# Fitting a nanobody to an AbiEii toxin family protein

How does a binder grip a surface that is part grease and part bare backbone? This site, on a nucleotidyl transferase of the AbiEii/AbiGii toxin family from Fundidesulfovibrio, mixes aromatic rings and prolines with loops whose peptide groups need hydrogen bonds. A partner has to cover the first kind of surface without leaving the second unsatisfied.

The target sequence: MQLDYEGLFKALSEAGIRYLLTGGVAVNFHGLPRMTFDVDLIVLFERDNLERLTTLLEGLGYVPRLPVPAAGLADEATREQWKRDKGLLAYTFMHPSQPMAEVDVMIDTPAPFEELAARGMNVPFGSTTVPLISREDLIATKLGSPRRQDICDVEALRKLEGGS

The starting binder, a 124-residue nanobody: QVQLQESGGGLVQAGGSLRLSCATSTHISSFLFMAWFRQAPGKEREFVAVLGTVRGNADYANSVKNRFTISRDNAKNTVYLQMNSLKPEDTAVYYCAASSSGFNGGSVGGYGNWGQGTQVTVSS

A model of the two together, with the target as the first chain:
């Protein structure tokens, strides 16, 4: 059963969540077909935004993978502690009846949210609009990764003609 | 329910050209990818071309690269396949497909919406 991307993005937009689409689904939105399952988000690390996101995702049946509140992401010291002590790269929400359909909130990002958002683009998708990370910033999120898929994504993204 | 309707197939001499059309019942922005596949008698359905709907970028099977061009008209909710320098081995039923997921766009299983197909016959 596939994740309902349009439904999720519409819900995020209607709830006023400040986010950018990144990761493998963002690679798809930039026009490169390849298999991906998780929806990866960069979000504004403000308590109100994180609480609205959590409330929304829980209302859709998602639960956090870890027993710690997502609102902790608003605190930089907490983010650094989670990276250091738990090795976390993302705060993950999972759906018990759709175990392949994860929503990840990226903990480490190549720039502050507002800078990434300013370079991004809003793209129409069905009945909603999706805030998409720029091509160059998406590449930056994947540089230095030893993962074969990330290396392949960087090569493919670089071959696209310029633009965001 | 999304509907895809192909048209433009027919009989053509080798070296000739045809343009296939795929009209959709919804805005093209409802999909991430639109593609053409084809199926010759006794063979499996094979990838021909794919269009990314956000950026308008395209990719092609090696057997049709530089002869076929996928394009679109957003105002008409229509995707096209311009087929030039046609060869007898291009003879097949051509199918339009659309996907709103991040599945591999070169695989039949990545598409949840299909047209009924249009026959292209290339005589030698």
């Amino acid at each position: 059963m596939q994740l309902d991307y349009e439904g999720l993005f519409k819900a995020l937009s209607e709830a006023g969540i400040r986010y950018l689409l990144t990761g493998g689904v963002a690679v798809n939105f930039h026009g490169l077909p390849r298999m991906t399952f998780d929806v990866d988000l960069i979000v504004l690390f403000e308590r109100d935004n994180l609480e609205r996101l959590t409330t929304l995702l829980e209302g859709l049946g998602y639960v956090p993978r870890l027993p710690v509140p997502a609102a902790g992401l608003a605190d930089e010291a907490t983010r650094e502690q989670w990276k250091r002590d738990k090795g976390l790269l993302a705060y993950t929400f999972m759906h018990p009846s759709q175990p392949m359909a994860e929503v990840d909130v990226m903990i480490d990002t190549p720039a502050p949210f507002e800078e990434l958002a300013a370079r991004g683009m809003n793209v129409p998708f069905g009945s909603t609009t999706v805030p998409l990370i720029s091509r160059e910033d998406l590449i930056a999120t994947k540089l230095g990764s030893p993962r074969r898929q990330d290396i392949c994504d960087v090569e493919a993204l670089r071959k696209l003609e310029g633009g965001s | 329910q999304v509907q895809l309707q192909e048209s433009g197939g027919g009989l053509v001499q080798a070296g000739g050209s045809l343009r296939l059309s795929c009209a959709t019942s919804t805005h093209i922005s409802s999909f991430l990818f639109m593609a053409w596949f084809r199926q010759a008698p006794g063979k499996e359905r094979e990838f021909v071309a794919v269009l990314g709907t956000v950026r308008g970028n395209a990719d092609y099977a090696n057997s049709v690269k530089n002869r076929f061009t996928i394009s679109r008209d957003n105002a008409k909710n229509t995707v096209y396949l311009q087929m030039n320098s046609l060869k007898p081995e291009d003879t097949a039923v051509y199918y339009c497909a659309a996907s709103s997921s991040g599945f591999n766009g070169g695989s039949v299983g990545g598409y949840g919406n299909w047209g009924q197909g249009t026959q292209v016959t290339v005589s030698s």

Every structure and outcome here comes from computer prediction, with nothing measured in an assay. A script picks the substitutions, and each candidate is compared with the template, the best design so far. Numbering runs sequentially along each chain, with no antibody scheme, and CDR1 to CDR3 are the nanobody's binding loops.

## Beside the target's F125 and G126

Does S to L at position 30 gain or lose affinity? It is predicted to lose a great deal. This CDR1 serine only grazes the target's F125 and G126, yet with leucine the binder has no reliable placement. The extra bulk may be hard to accommodate, though such light contacts explain little.

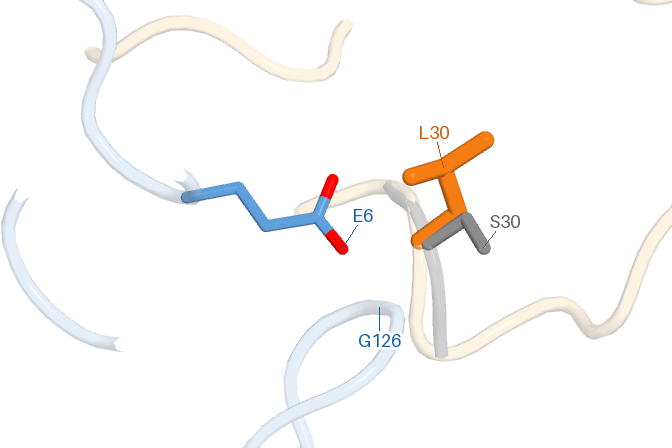
S to L at position 30 near target E6 and G126, with the old side chain in gray, the new one in orange and target residues in blue. Dashes in these pictures mark polar contacts in a single prediction; the text goes by what most predictions agree on, which may be fewer bonds.

True or false: with S to F at position 100, the binder falls behind the template? True, it is predicted to bind less well. The CDR3 serine rests against target F125. Pairing two aromatic rings sounds attractive, but the modelled complex becomes uncertain, perhaps because a second ring has no room.

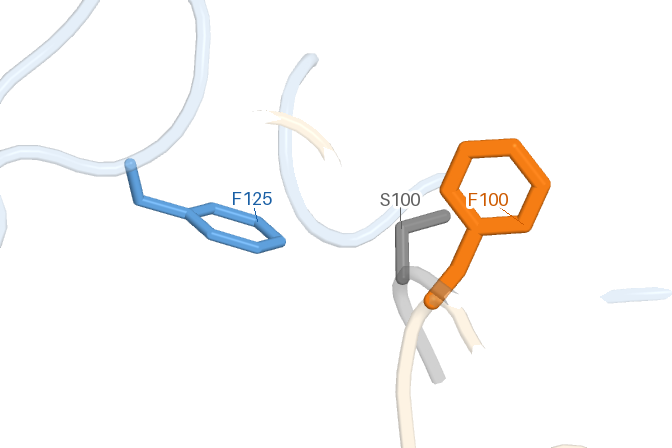
S to F at position 100, with target F125.

## CDR2 and the target's H30

Would one expect R to G at position 55 to weaken binding? Yes, much weaker binding is predicted. The arginine lies against target H30 and L160 and hydrogen-bonds to the backbone of E161, despite the like charge of target R135 nearby. Glycine has no side chain to make these contacts and may also loosen the loop. No dependable arrangement emerges.

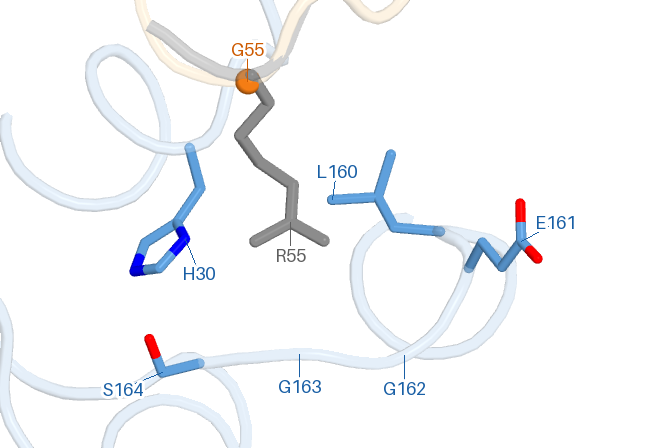
R to G at position 55, laid onto the template's pose, with target H30 and L160 through S164.

How does R to K at position 55 change binding? It erodes predicted binding. Lysine keeps the charge and both touches and hydrogen-bonds to target H30, but gives up L160 and E161. Elsewhere, binder S29 loses its contact with target P124, and binder N57 its contact with L160. Positive charge alone apparently cannot replace arginine's reach and broad, flat tip.

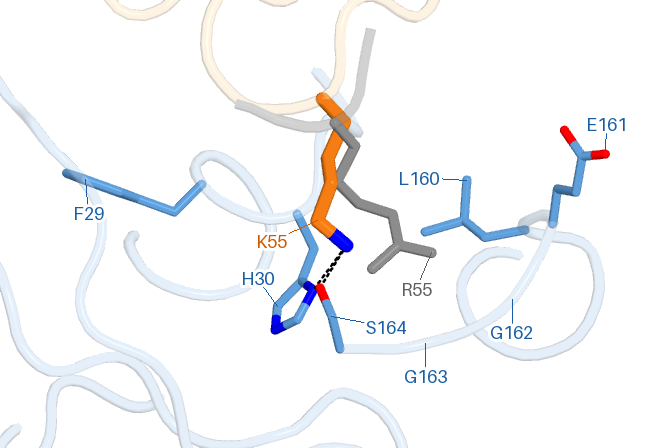
R to K at position 55, with target F29, H30 and L160 through S164.

## Along the target's F29 to M35

Would I regret ordering N to M at position 104? Probably, since predicted binding gets worse. This CDR3 asparagine skims target P33, R34 and M35, and methionine leaves the binder's position in doubt. Losing an amide that can hydrogen-bond to a loop is a possible cause.

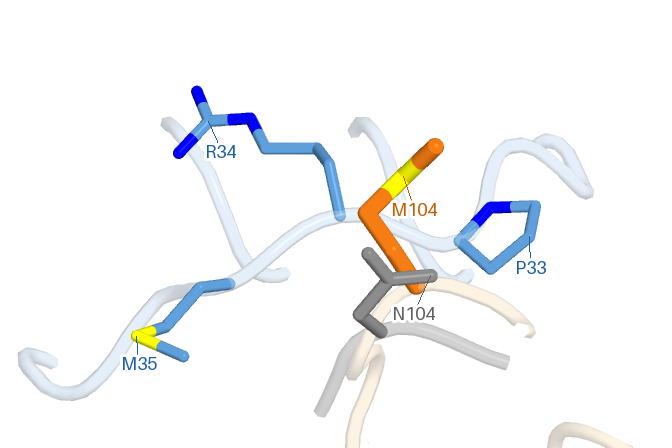
N to M at position 104, with target P33, R34 and M35.

Does affinity rise or fall with L to Y at position 32? It falls sharply in the prediction. The binder's CDR1 leucine nestles against target F29 and F125, a natural hydrophobic match. Tyrosine yields no convincing complex, which suggests that its longer, rigid, hydroxyl-tipped side chain fits these rings poorly.

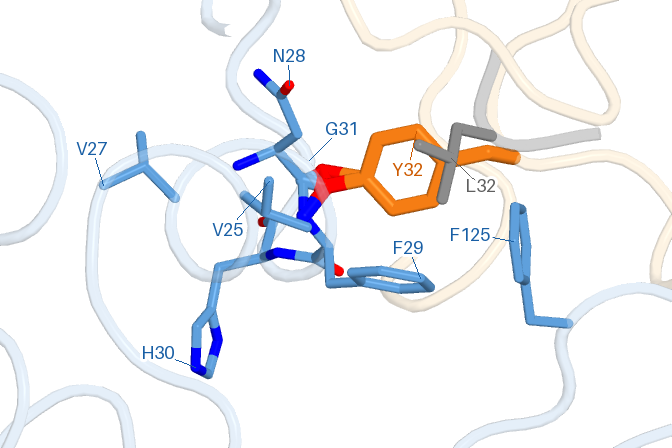
L to Y at position 32, with target residues including N28, F29 and F125.

Is it true that G to Y at position 52 leaves the binder weaker than the template? Yes, it is predicted to be far weaker. The CDR2 glycine just brushes target G31, and with tyrosine the docking is unresolved. A large ring may crowd the target loop or disturb the nanobody's own shape.

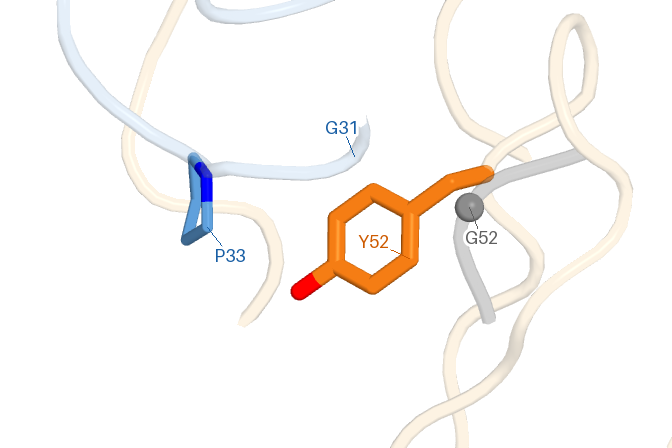
G to Y at position 52, with target G31 and P33.

## Around the target's Y5 and N28

Should we anticipate weaker binding from S to V at position 101? No, better binding is predicted. The CDR3 serine hardly reaches target Q2 and Y5, whereas valine settles against Y5, and binder L32 picks up a contact with target N28. Valine's methyl groups probably suit the aromatic ring better than a hydroxyl does. This candidate becomes the template.

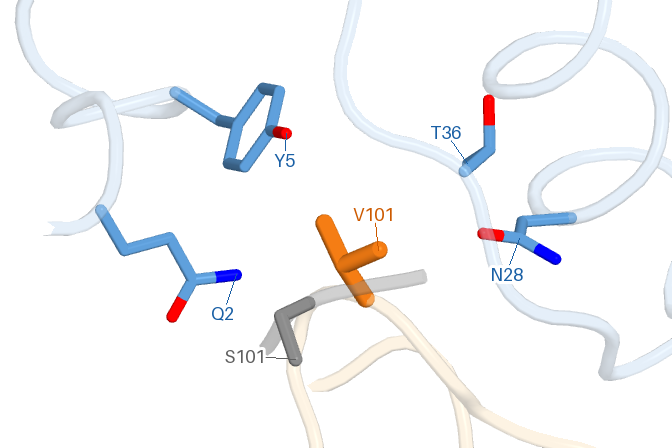
S to V at position 101, with target Q2, Y5, N28 and T36.

What does F to S at position 33 do to binding? It severely erodes it in the model. The CDR1 phenylalanine spreads across the target's N28, G31, L32 and P33. A small, polar serine cannot cover that surface, which likely explains why the binder no longer finds a trustworthy position.

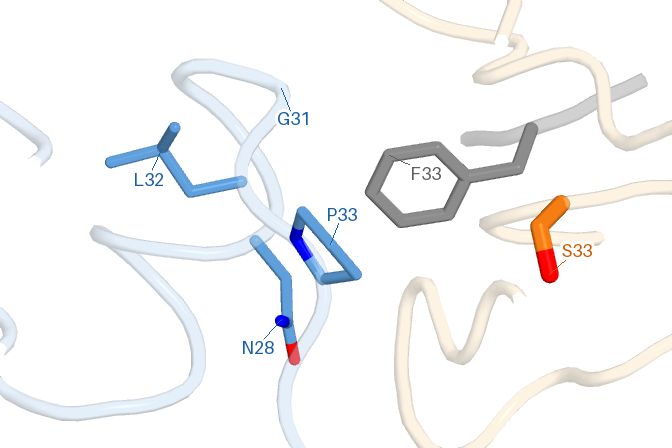
F to S at position 33, with target N28, G31, L32 and P33.

## CDR3 and the target's P33 to M35

Is F to R at position 103 an order I would regret? Not really, as predicted binding is about the same. Phenylalanine makes only glancing contact with target P33, R34 and M35. With arginine, the binder's backbone hydrogen-bonds to that of R34, though bringing two positive residues together may offset the benefit. The template stays as it is.

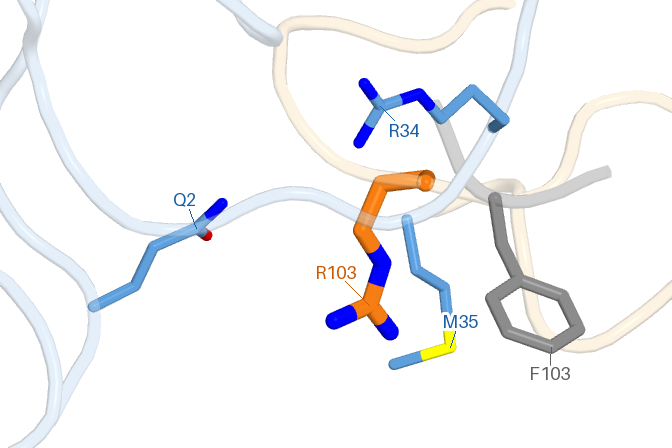
F to R at position 103, with target Q2, R34 and M35.

Is affinity gained or lost with F to V at position 103? The prediction is a gain. Phenylalanine's faint contacts again give way to a backbone hydrogen bond with target R34. Arginine makes that bond too, so it cannot be the whole explanation. A compact, uncharged side chain that favors an extended backbone may form it at less cost. V103 joins V101 in the template.

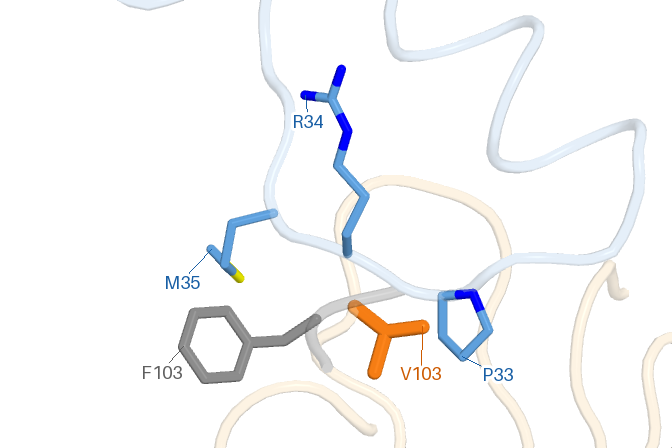
F to V at position 103, with target P33, R34 and M35.

True or false: G to L at position 105 loosens the binder's hold? False, predicted binding improves. Glycine scarcely meets target P33, while leucine leans on its nonpolar ring, and binder N104 gains a hydrogen bond to the backbone of target M35. These gains seem to outweigh the contacts lost between binder L32 and target N28, and between binder V101 and target V25. L105 is carried forward.

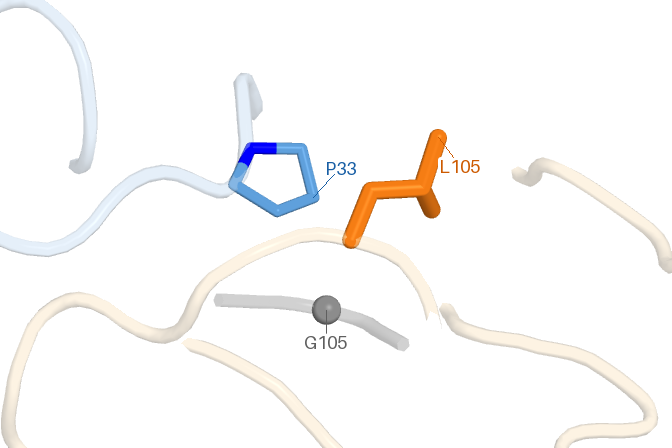
G to L at position 105, with target P33.

## CDR1 against the target's F29 and P124 to G126

Would one expect S to I at position 29 to bind less well? Yes, far weaker binding is predicted. The serine sits against target P124, and its backbone hydrogen-bonds to that of G126. Isoleucine gives no well-defined complex, perhaps because its branched bulk keeps the backbones apart.

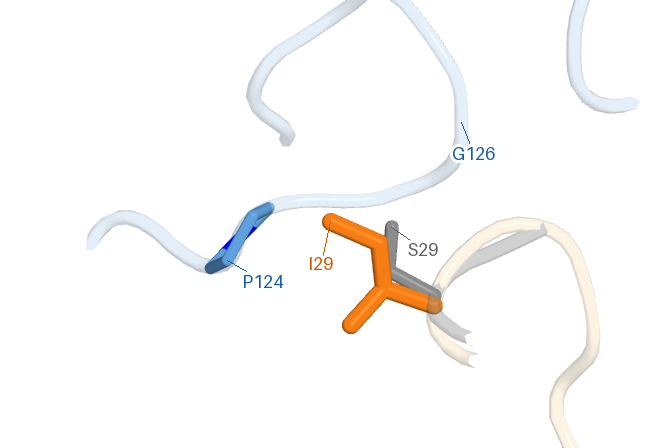
S to I at position 29, with target P124 and G126.

How does L to I at position 32 affect binding? It greatly weakens predicted binding. Isoleucine keeps leucine's contacts with target F29 and F125 and adds N28. Binder S100 also gains contact with target F125, and binder V101 with target N28 and F29. The contacts do not explain the loss, a reminder that touching more residues need not mean a better fit.

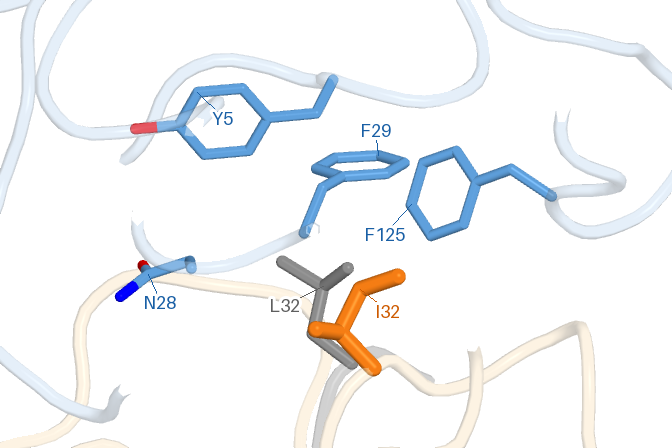
L to I at position 32, with target Y5, N28, F29 and F125.

Would I regret ordering L to Y at position 32 on the current template? Probably, because predicted binding gets much worse. Leucine's fit against target F29 and F125 again gives way to an uncertain placement, so the CDR3 substitutions do not rescue tyrosine. Together with the isoleucine result, this suggests that leucine's particular shape matters.

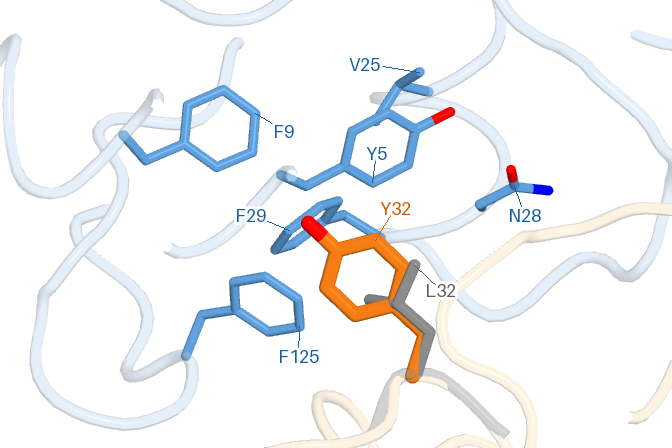
L to Y at position 32, laid onto the template's pose, with target Y5, F9, V25, N28, F29 and F125.

## The whole interface

The best design carries S to V at position 101, F to V at position 103 and G to L at position 105. It is predicted to bind far better than the starting nanobody, and its interface is modelled with confidence.

Its sequence: QVQLQESGGGLVQAGGSLRLSCATSTHISSFLFMAWFRQAPGKEREFVAVLGTVRGNADYANSVKNRFTISRDNAKNTVYLQMNSLKPEDTAVYYCAASSVGVNLGSVGGYGNWGQGTQVTVSS

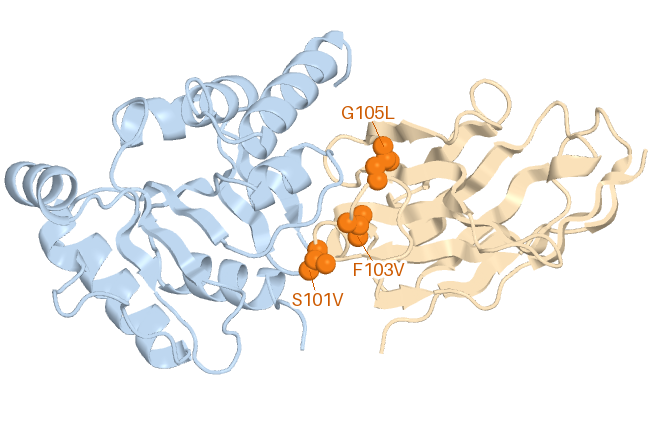
The final complex, with the target in pale blue, the binder in pale orange and the substituted side chains V101, V103 and L105 as orange spheres.

In CDR1, the predictions favor a small serine at 29 beside target P124 and G126, leucine at 32 against target F29 and F125, and phenylalanine at 33 over target N28 and G31 to P33. In CDR2 they favor arginine at 55, although in the final design its listed partners shrink to target H30. Binder V54, against target F29 and V123, and binder N57, hydrogen-bonded to target G31, also belong to the interface but are untested.

The predicted gains come from CDR3, with aliphatic side chains where contact starts out faint: valine at 101 for target Y5, valine at 103 alongside the R34 backbone, and leucine at 105 for P33. Between them, binder G102 and N104 hydrogen-bond to target N28 and M35, respectively.

The predictions disfavor the bulkier residues tried at binder positions 29, 30, 52 and 100, a smaller side chain at 33 or 55, methionine at 104, and tyrosine or even isoleucine at 32. Overall, they favor preserving the fit of CDR1 and CDR2 while CDR3 adds modest hydrophobic contact and hydrogen bonds to the target's backbone.